# A minibinder against a Deinococcaceae IPT/TIG domain-containing protein

The starting design was a 63-residue minibinder that laid its strands, loops and a helix against an IPT/TIG domain-containing protein from Deinococcaceae. All structures and binding outcomes here were computed, and none was measured.

Target sequence (possibly one domain of the protein): MKRAIILLTLTATLAACAPTQTQTPMNVQVTPVLVQVSEATAPGGTVTVQGRHLGGPSTARIRLGATEDGRGGYLVPAANIVSWTDSKIVFTVPAGAPVGGGWLFIEVAGRQSTGLPYSVKSAQ

Starting binder: MEIFKLKDPDGNTRYYIFFERDGKFYVKIVPASEYEGPDLDEDPVPMSEKKMERMKEFYKEYQ

Binder Leu6, Asp8, Pro9, Arg14 and Tyr16 lay along target Gln36 to Glu39. Binder Val45, Met47, Lys51 and Met55 surrounded target Trp103, while the helix set Phe58, Tyr59 and Tyr62 against target Val35. Below, residues belong to the binder unless identified as the target's.

## The loops and neighbouring residues

In step 1, p.Gly37Asn + p.Asp43Tyr increased predicted affinity and became the best design so far. Asp43 had rested on target Gly100, with a backbone hydrogen bond to target Ser119. Tyr43 kept both and also reached target Val99 and Lys121, although Phe58 and Tyr59 lost their contacts. Position 37 made no lasting contact either way. The broad tyrosine ring plausibly covered more surface, but neither swap was tested alone.

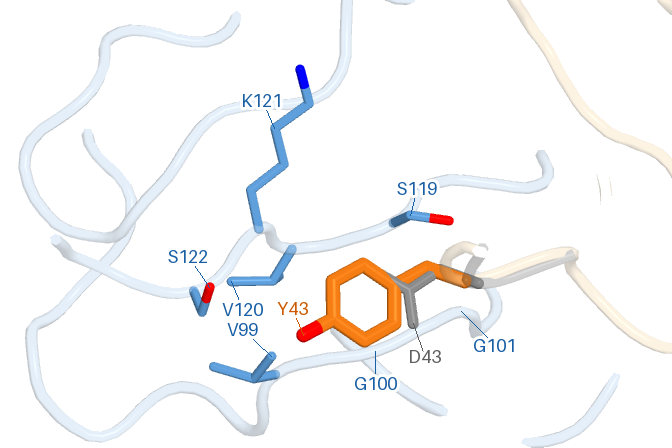
The p.Asp43Tyr swap near target Val99, Gly100, Ser119 and Lys121, with the old side chain gray, the new one orange and target residues blue. Throughout, dashed lines are the polar contacts of just the one model drawn; the text follows the consensus of the predictions, so the two can differ.

In step 2, p.Asp10Glu + p.Met47Arg was predicted to bind much more weakly and was dropped. Position 10 only grazed the target with either acid. Arg47 lay on target Trp103 as methionine had, but Lys51 lost that ring. An added positive charge near Lys51 may have disturbed the cluster.

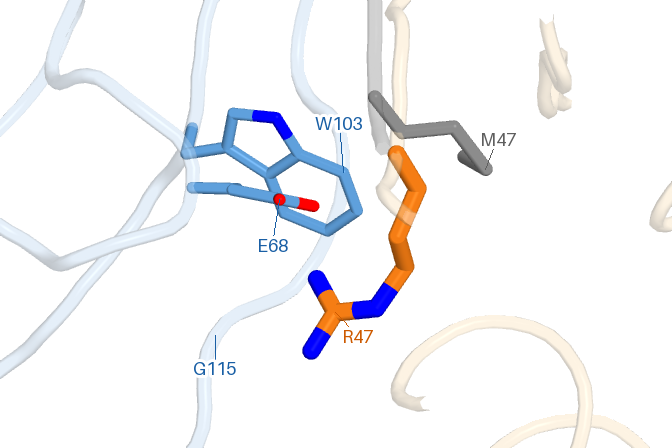
The p.Met47Arg swap with target Glu68, Trp103 and Gly115.

Step 3, p.Val45Ser + p.Tyr59Leu, left predicted affinity about the same and was not kept. Ser45 gave up valine's contact with target Gly101, stayed against target Trp103 and Pro117, and hydrogen-bonded to the backbone of target Gly102. That bond may have offset the lost packing. Neither residue at position 59 engaged the target steadily.

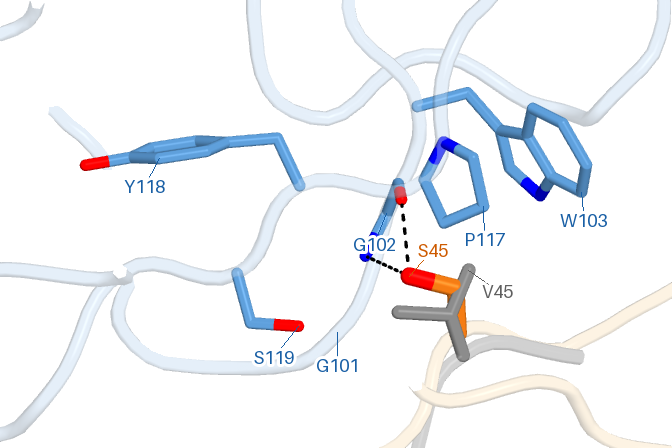
The p.Val45Ser swap with target Gly102, Trp103 and Pro117.

Step 4, p.Asp8Leu + p.Val45Leu + p.Tyr62Arg, was expected to give a much weaker binder and was discarded. Val45 had nestled among target Gly101 to Trp103 and Pro117, whereas Asp8 and Tyr62 had been marginal. Leucine may have been too bulky at 45, but the binder could not be placed reliably, leaving no new contacts to explain the result.

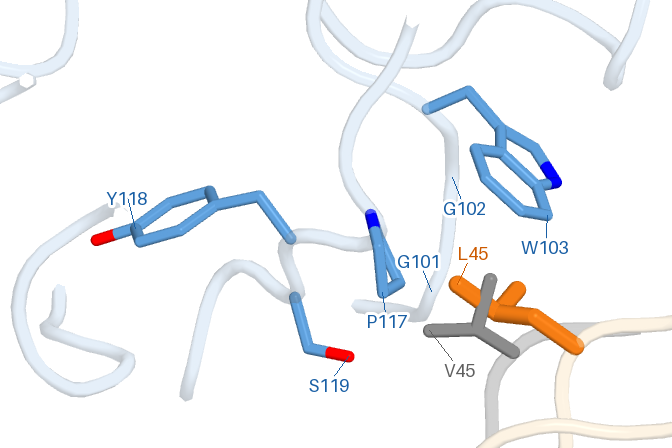
The p.Val45Leu swap with target Gly101 to Trp103 and Pro117 to Ser119.

With p.Tyr43Asn + p.Val45Thr in step 5, predicted affinity fell sharply, and the pair was dropped. Asn43 only skimmed the target, losing tyrosine's packing and the backbone bond to target Ser119. Thr45, similar to valine in shape, retained target Gly102, Trp103 and Pro117. The missing ring therefore seemed the likelier cause.

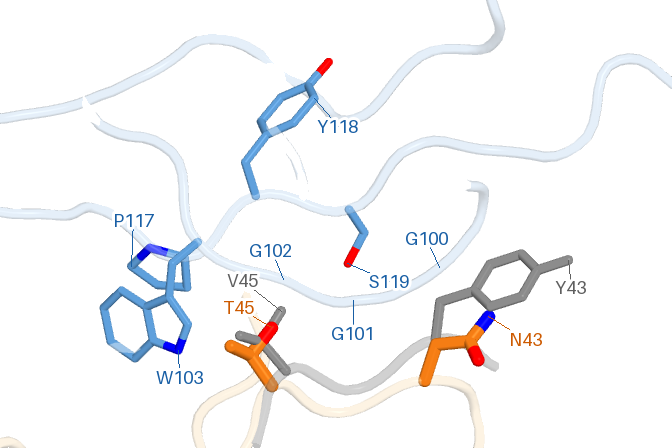
The p.Tyr43Asn + p.Val45Thr swaps with target Gly100 to Trp103 and Pro117 to Ser119.

## The sheet and its flanking contacts

In step 6, p.Pro9Met + p.Ile29Leu was predicted to bind much more tightly and became the best design so far. Pro9 had spread across target Gln36 to Ser38, Thr48 and Gln50. Met9 settled on target Gln50 and bonded to it through its backbone, perhaps using the amide hydrogen that proline lacks. Position 29 moved from target Pro117 to target Val37, Ser38 and Glu39. Asp10 gained a salt bridge to target Lys88, and Phe58 returned to target Val33 and Val35. This suggested a shift in pose that could not be assigned to either swap alone.

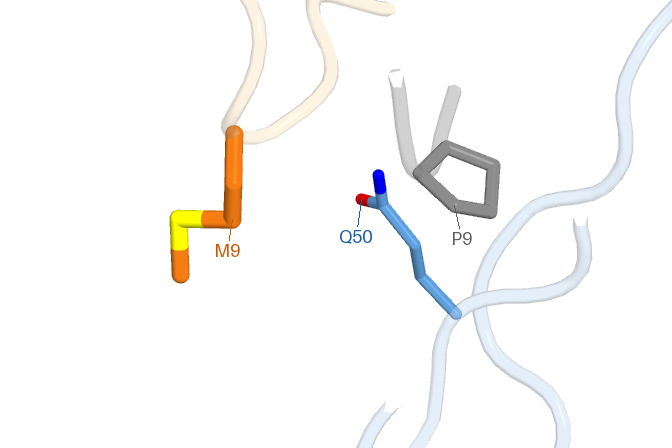
The p.Pro9Met swap beside target Gln50, with the old binder overlaid on the new pose.

Step 7, p.Met9Phe + p.Asp10Glu + p.Lys51Pro, was predicted to destabilize the complex greatly and was set aside. Phe9 still touched target Gln50 but lacked the backbone bond, and Glu10 lost the salt bridge despite keeping the charge. Pro51 left target Trp103 and scarcely reached target Glu68. Proline may also have strained the helix.

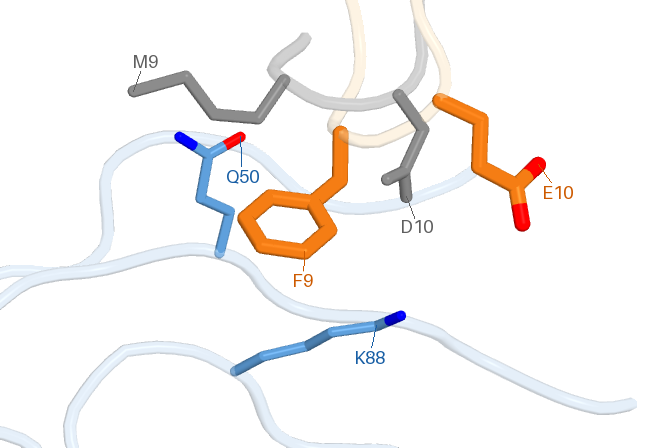
The p.Met9Phe + p.Asp10Glu swaps with target Gln50 and Lys88.

In step 8, p.Leu29Ser + p.Tyr43Asn lowered predicted affinity steeply and was not kept. Ser29 lost leucine's hold on target Val37 to Glu39. Asn43 preserved the backbone bond to target Ser119 but no longer reached target Val99 or Lys121. Both smaller, polar side chains probably buried less surface.

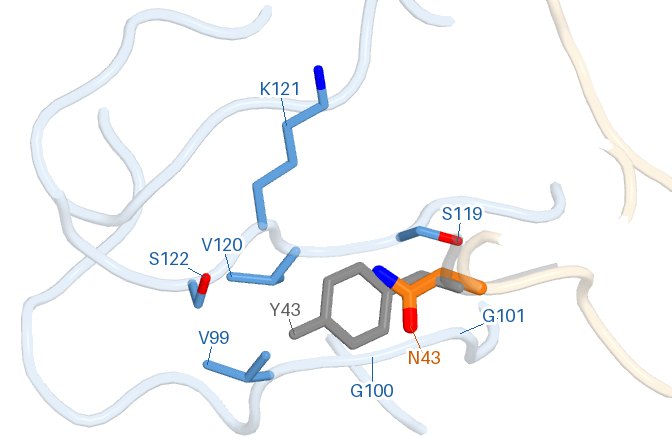
The p.Tyr43Asn swap with target Val99, Gly100, Ser119 and Lys121.

Step 9, p.Lys7Gln + p.Phe58Tyr, was expected to give a weaker binder and was dropped. Gln7 maintained lysine's backbone bond to target Gln36, but Tyr58 came away from target Val33 and Val35, a nonpolar patch that may have suited its hydroxyl poorly. The Asp10 salt bridge and the Tyr59 bond to target Val35 also disappeared.

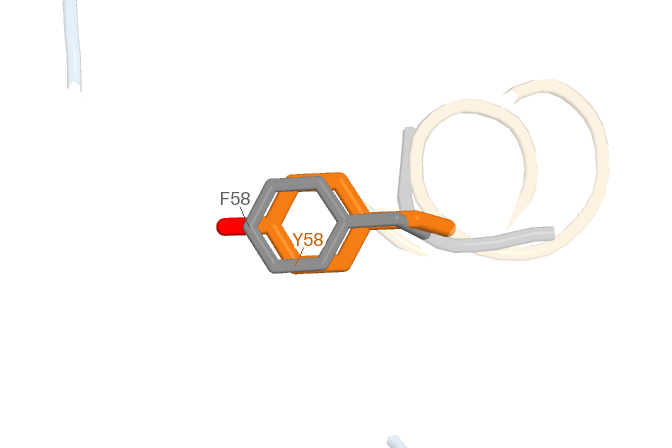
The p.Phe58Tyr swap, with the old binder overlaid on the new pose and no target residue near enough to draw.

In step 10, p.Asp8Leu + p.Val45Asn + p.Pro46Tyr was predicted to bind much more weakly and was discarded. Asn45 hydrogen-bonded to target Gly102 and Ser119 but gave up packing against target Trp103, which position 46 only brushed before and after. Position 8 moved from target Gln50 to target Gln36, and the bonds made by Lys7, Met9 and Asp10 vanished. The new polar contacts apparently could not repay these losses.

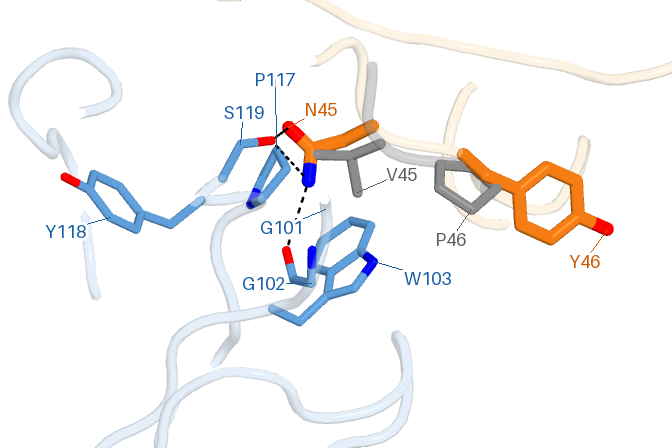
The p.Val45Asn + p.Pro46Tyr swaps with target Gly102, Trp103, Pro117 and Ser119.

With p.Asp10Asn + p.Leu29Val in step 11, predicted affinity decreased greatly, and the pair was dropped. Neutral Asn10 could not form the salt bridge to target Lys88. Val29 met target Pro117 in place of target Val37 to Glu39, and Arg14 lost its salt bridge to target Glu39. The broken charge pairs offered a plausible explanation.

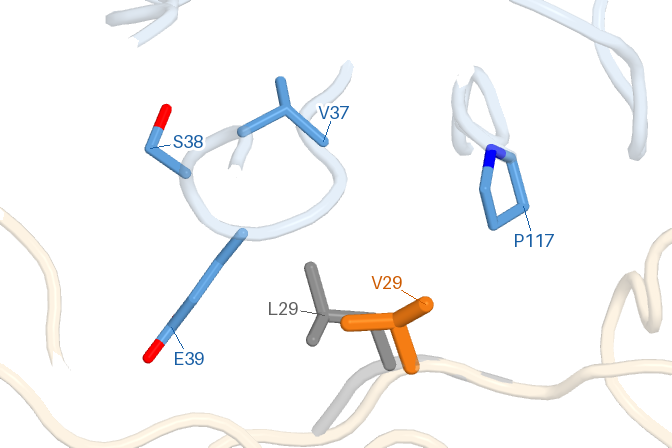
The p.Leu29Val swap with target Val37, Ser38, Glu39 and Pro117.

## Around target Trp103 and Ser119

Step 12, p.Leu29Val + p.Pro44Val + p.Val45Thr, was predicted to stabilize the complex and became the best design so far. Val29 touched the target more lightly than leucine, position 44 remained peripheral, and Thr45 kept valine's contacts except target Gly101. Elsewhere, Tyr16 gained packing on target Gln36 and a bond to the backbone of target Val37, while Tyr43 shifted from target Val99 and Gly100 toward target Ser119. The benefit may thus have been indirect. Val29 and Thr45 had each appeared in designs predicted to be much weaker, so the accompanying swaps evidently mattered.

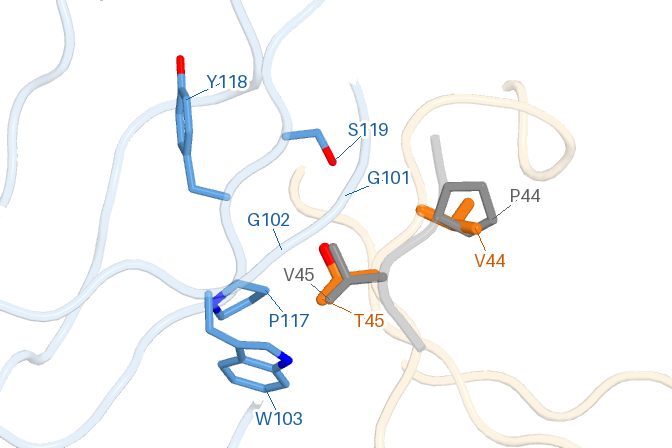
The p.Pro44Val + p.Val45Thr swaps with target Gly101 to Trp103 and Pro117 to Ser119.

In step 13, p.Tyr43Asn + p.Met47Leu + p.Lys51His was expected to give a much weaker binder and was not kept. Tyr43 had stretched along target Ser119 to Lys121 and hydrogen-bonded to target Ser122. Asn43 picked up target Ala40 but lost target Val120 and Ser122. Leu47 and His51 both stayed on target Trp103, and His51 added a bond to target Glu68, so suspicion again fell on position 43.

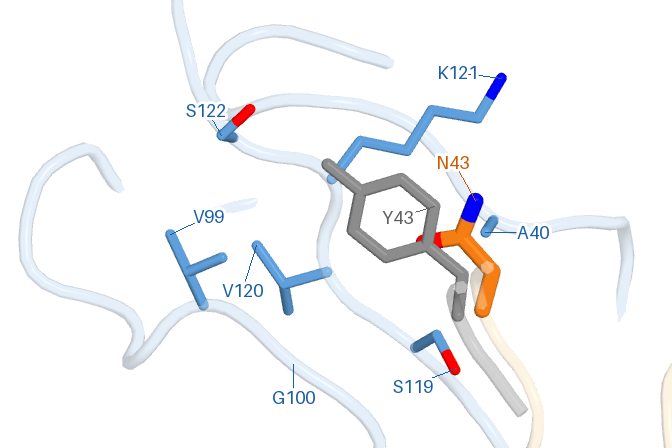
The p.Tyr43Asn swap with target Ala40 and Ser119 to Ser122.

Step 14, p.Leu6Tyr + p.Tyr43Leu, sharply decreased predicted affinity and was discarded. Leu43 retained target Ser119 and Lys121 but lost target Val120 and the bonds to target Ser122, suggesting that nonpolar bulk could not replace tyrosine's reach and hydroxyl. Tyr6 added contact with target Val35, while neighbouring Lys7 lost its backbone bond to target Gln36, another possible cost.

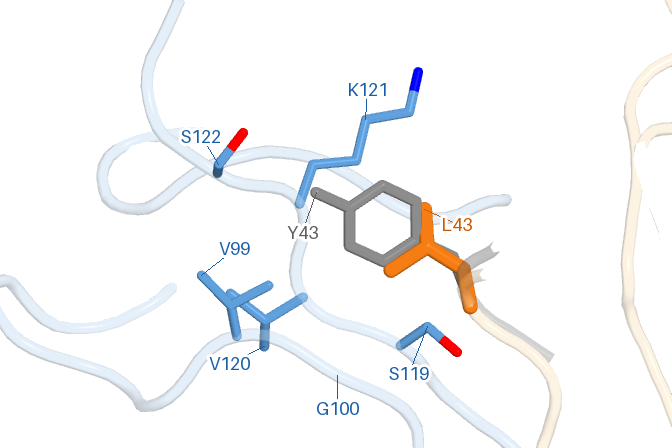
The p.Tyr43Leu swap with target Val99, Gly100 and Ser119 to Ser122.

## Around target Gln36 and Gln50

In step 15, p.Met9His + p.Tyr62Ser was predicted to bind much more weakly and was dropped. His9 added hydrogen bonds to target Gln36 and Gln50, but the small Ser62 lost tyrosine's contact with target Val35. Leu6 also left target Gln36, and the Asp10 and Arg14 salt bridges broke. These losses seemed to outweigh the added bonds.

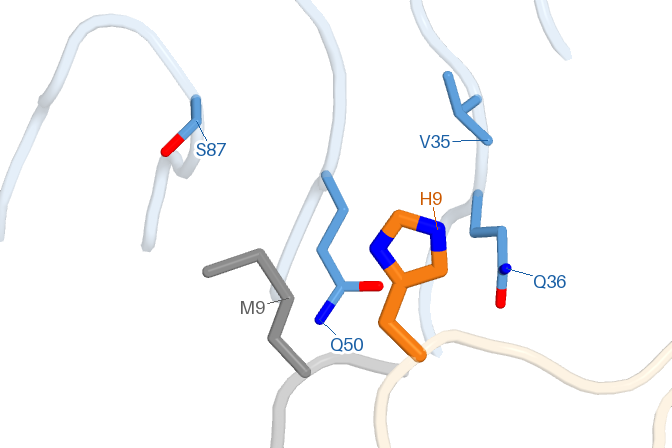
The p.Met9His swap with target Val35, Gln36, Gln50 and Ser87.

Step 16, p.Asp8Ile + p.Met47His, was predicted to destabilize the complex severely and was set aside. His47 stayed on target Trp103, whereas Ile8 lost even aspartate's faint contacts. Leu6 packing and the backbone bonds from Lys7 and Met9 to target Gln36 and Gln50 disappeared. Asp8 may have helped shape this segment, although it was never changed alone.

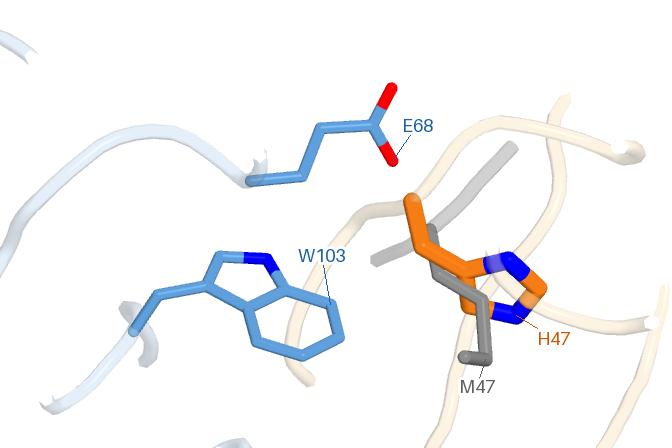
The p.Met47His swap with target Glu68 and Trp103.

## The whole interface

The best design overall came from step 12 and was predicted to bind much more tightly than the start. It carried p.Pro9Met + p.Ile29Val + p.Gly37Asn + p.Asp43Tyr + p.Pro44Val + p.Val45Thr.

Final binder: MEIFKLKDMDGNTRYYIFFERDGKFYVKVVPASEYENPDLDEYVTPMSEKKMERMKEFYKEYQ

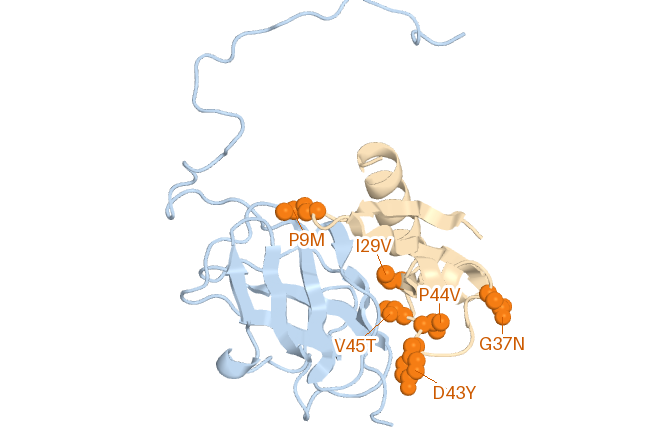
The final complex, with the target pale blue, the binder pale orange and side chains differing from the start as orange spheres.

Because swaps always came in groups, the preferences at single positions remained inferences. The predictions favored tyrosine at binder position 43, lying along target Ser119 to Ser122. They favored methionine at 9 with its backbone bonded to target Gln50, and Asp10 and Arg14 paired with target Lys88 and Glu39. Around target Trp103, they favored a compact residue at 45 (valine, threonine or serine) alongside Met47 and Lys51. Phe58 and Tyr62 supplied aromatic cover for target Val35, and position 29 accommodated leucine or valine, depending on context.

The predictions disfavored combinations that removed Tyr43, lengthened or neutralized Asp10, replaced Met47, or put a branched nonpolar residue at 8. They also disfavored those that gained hydrogen bonds while sacrificing established salt bridges and packing.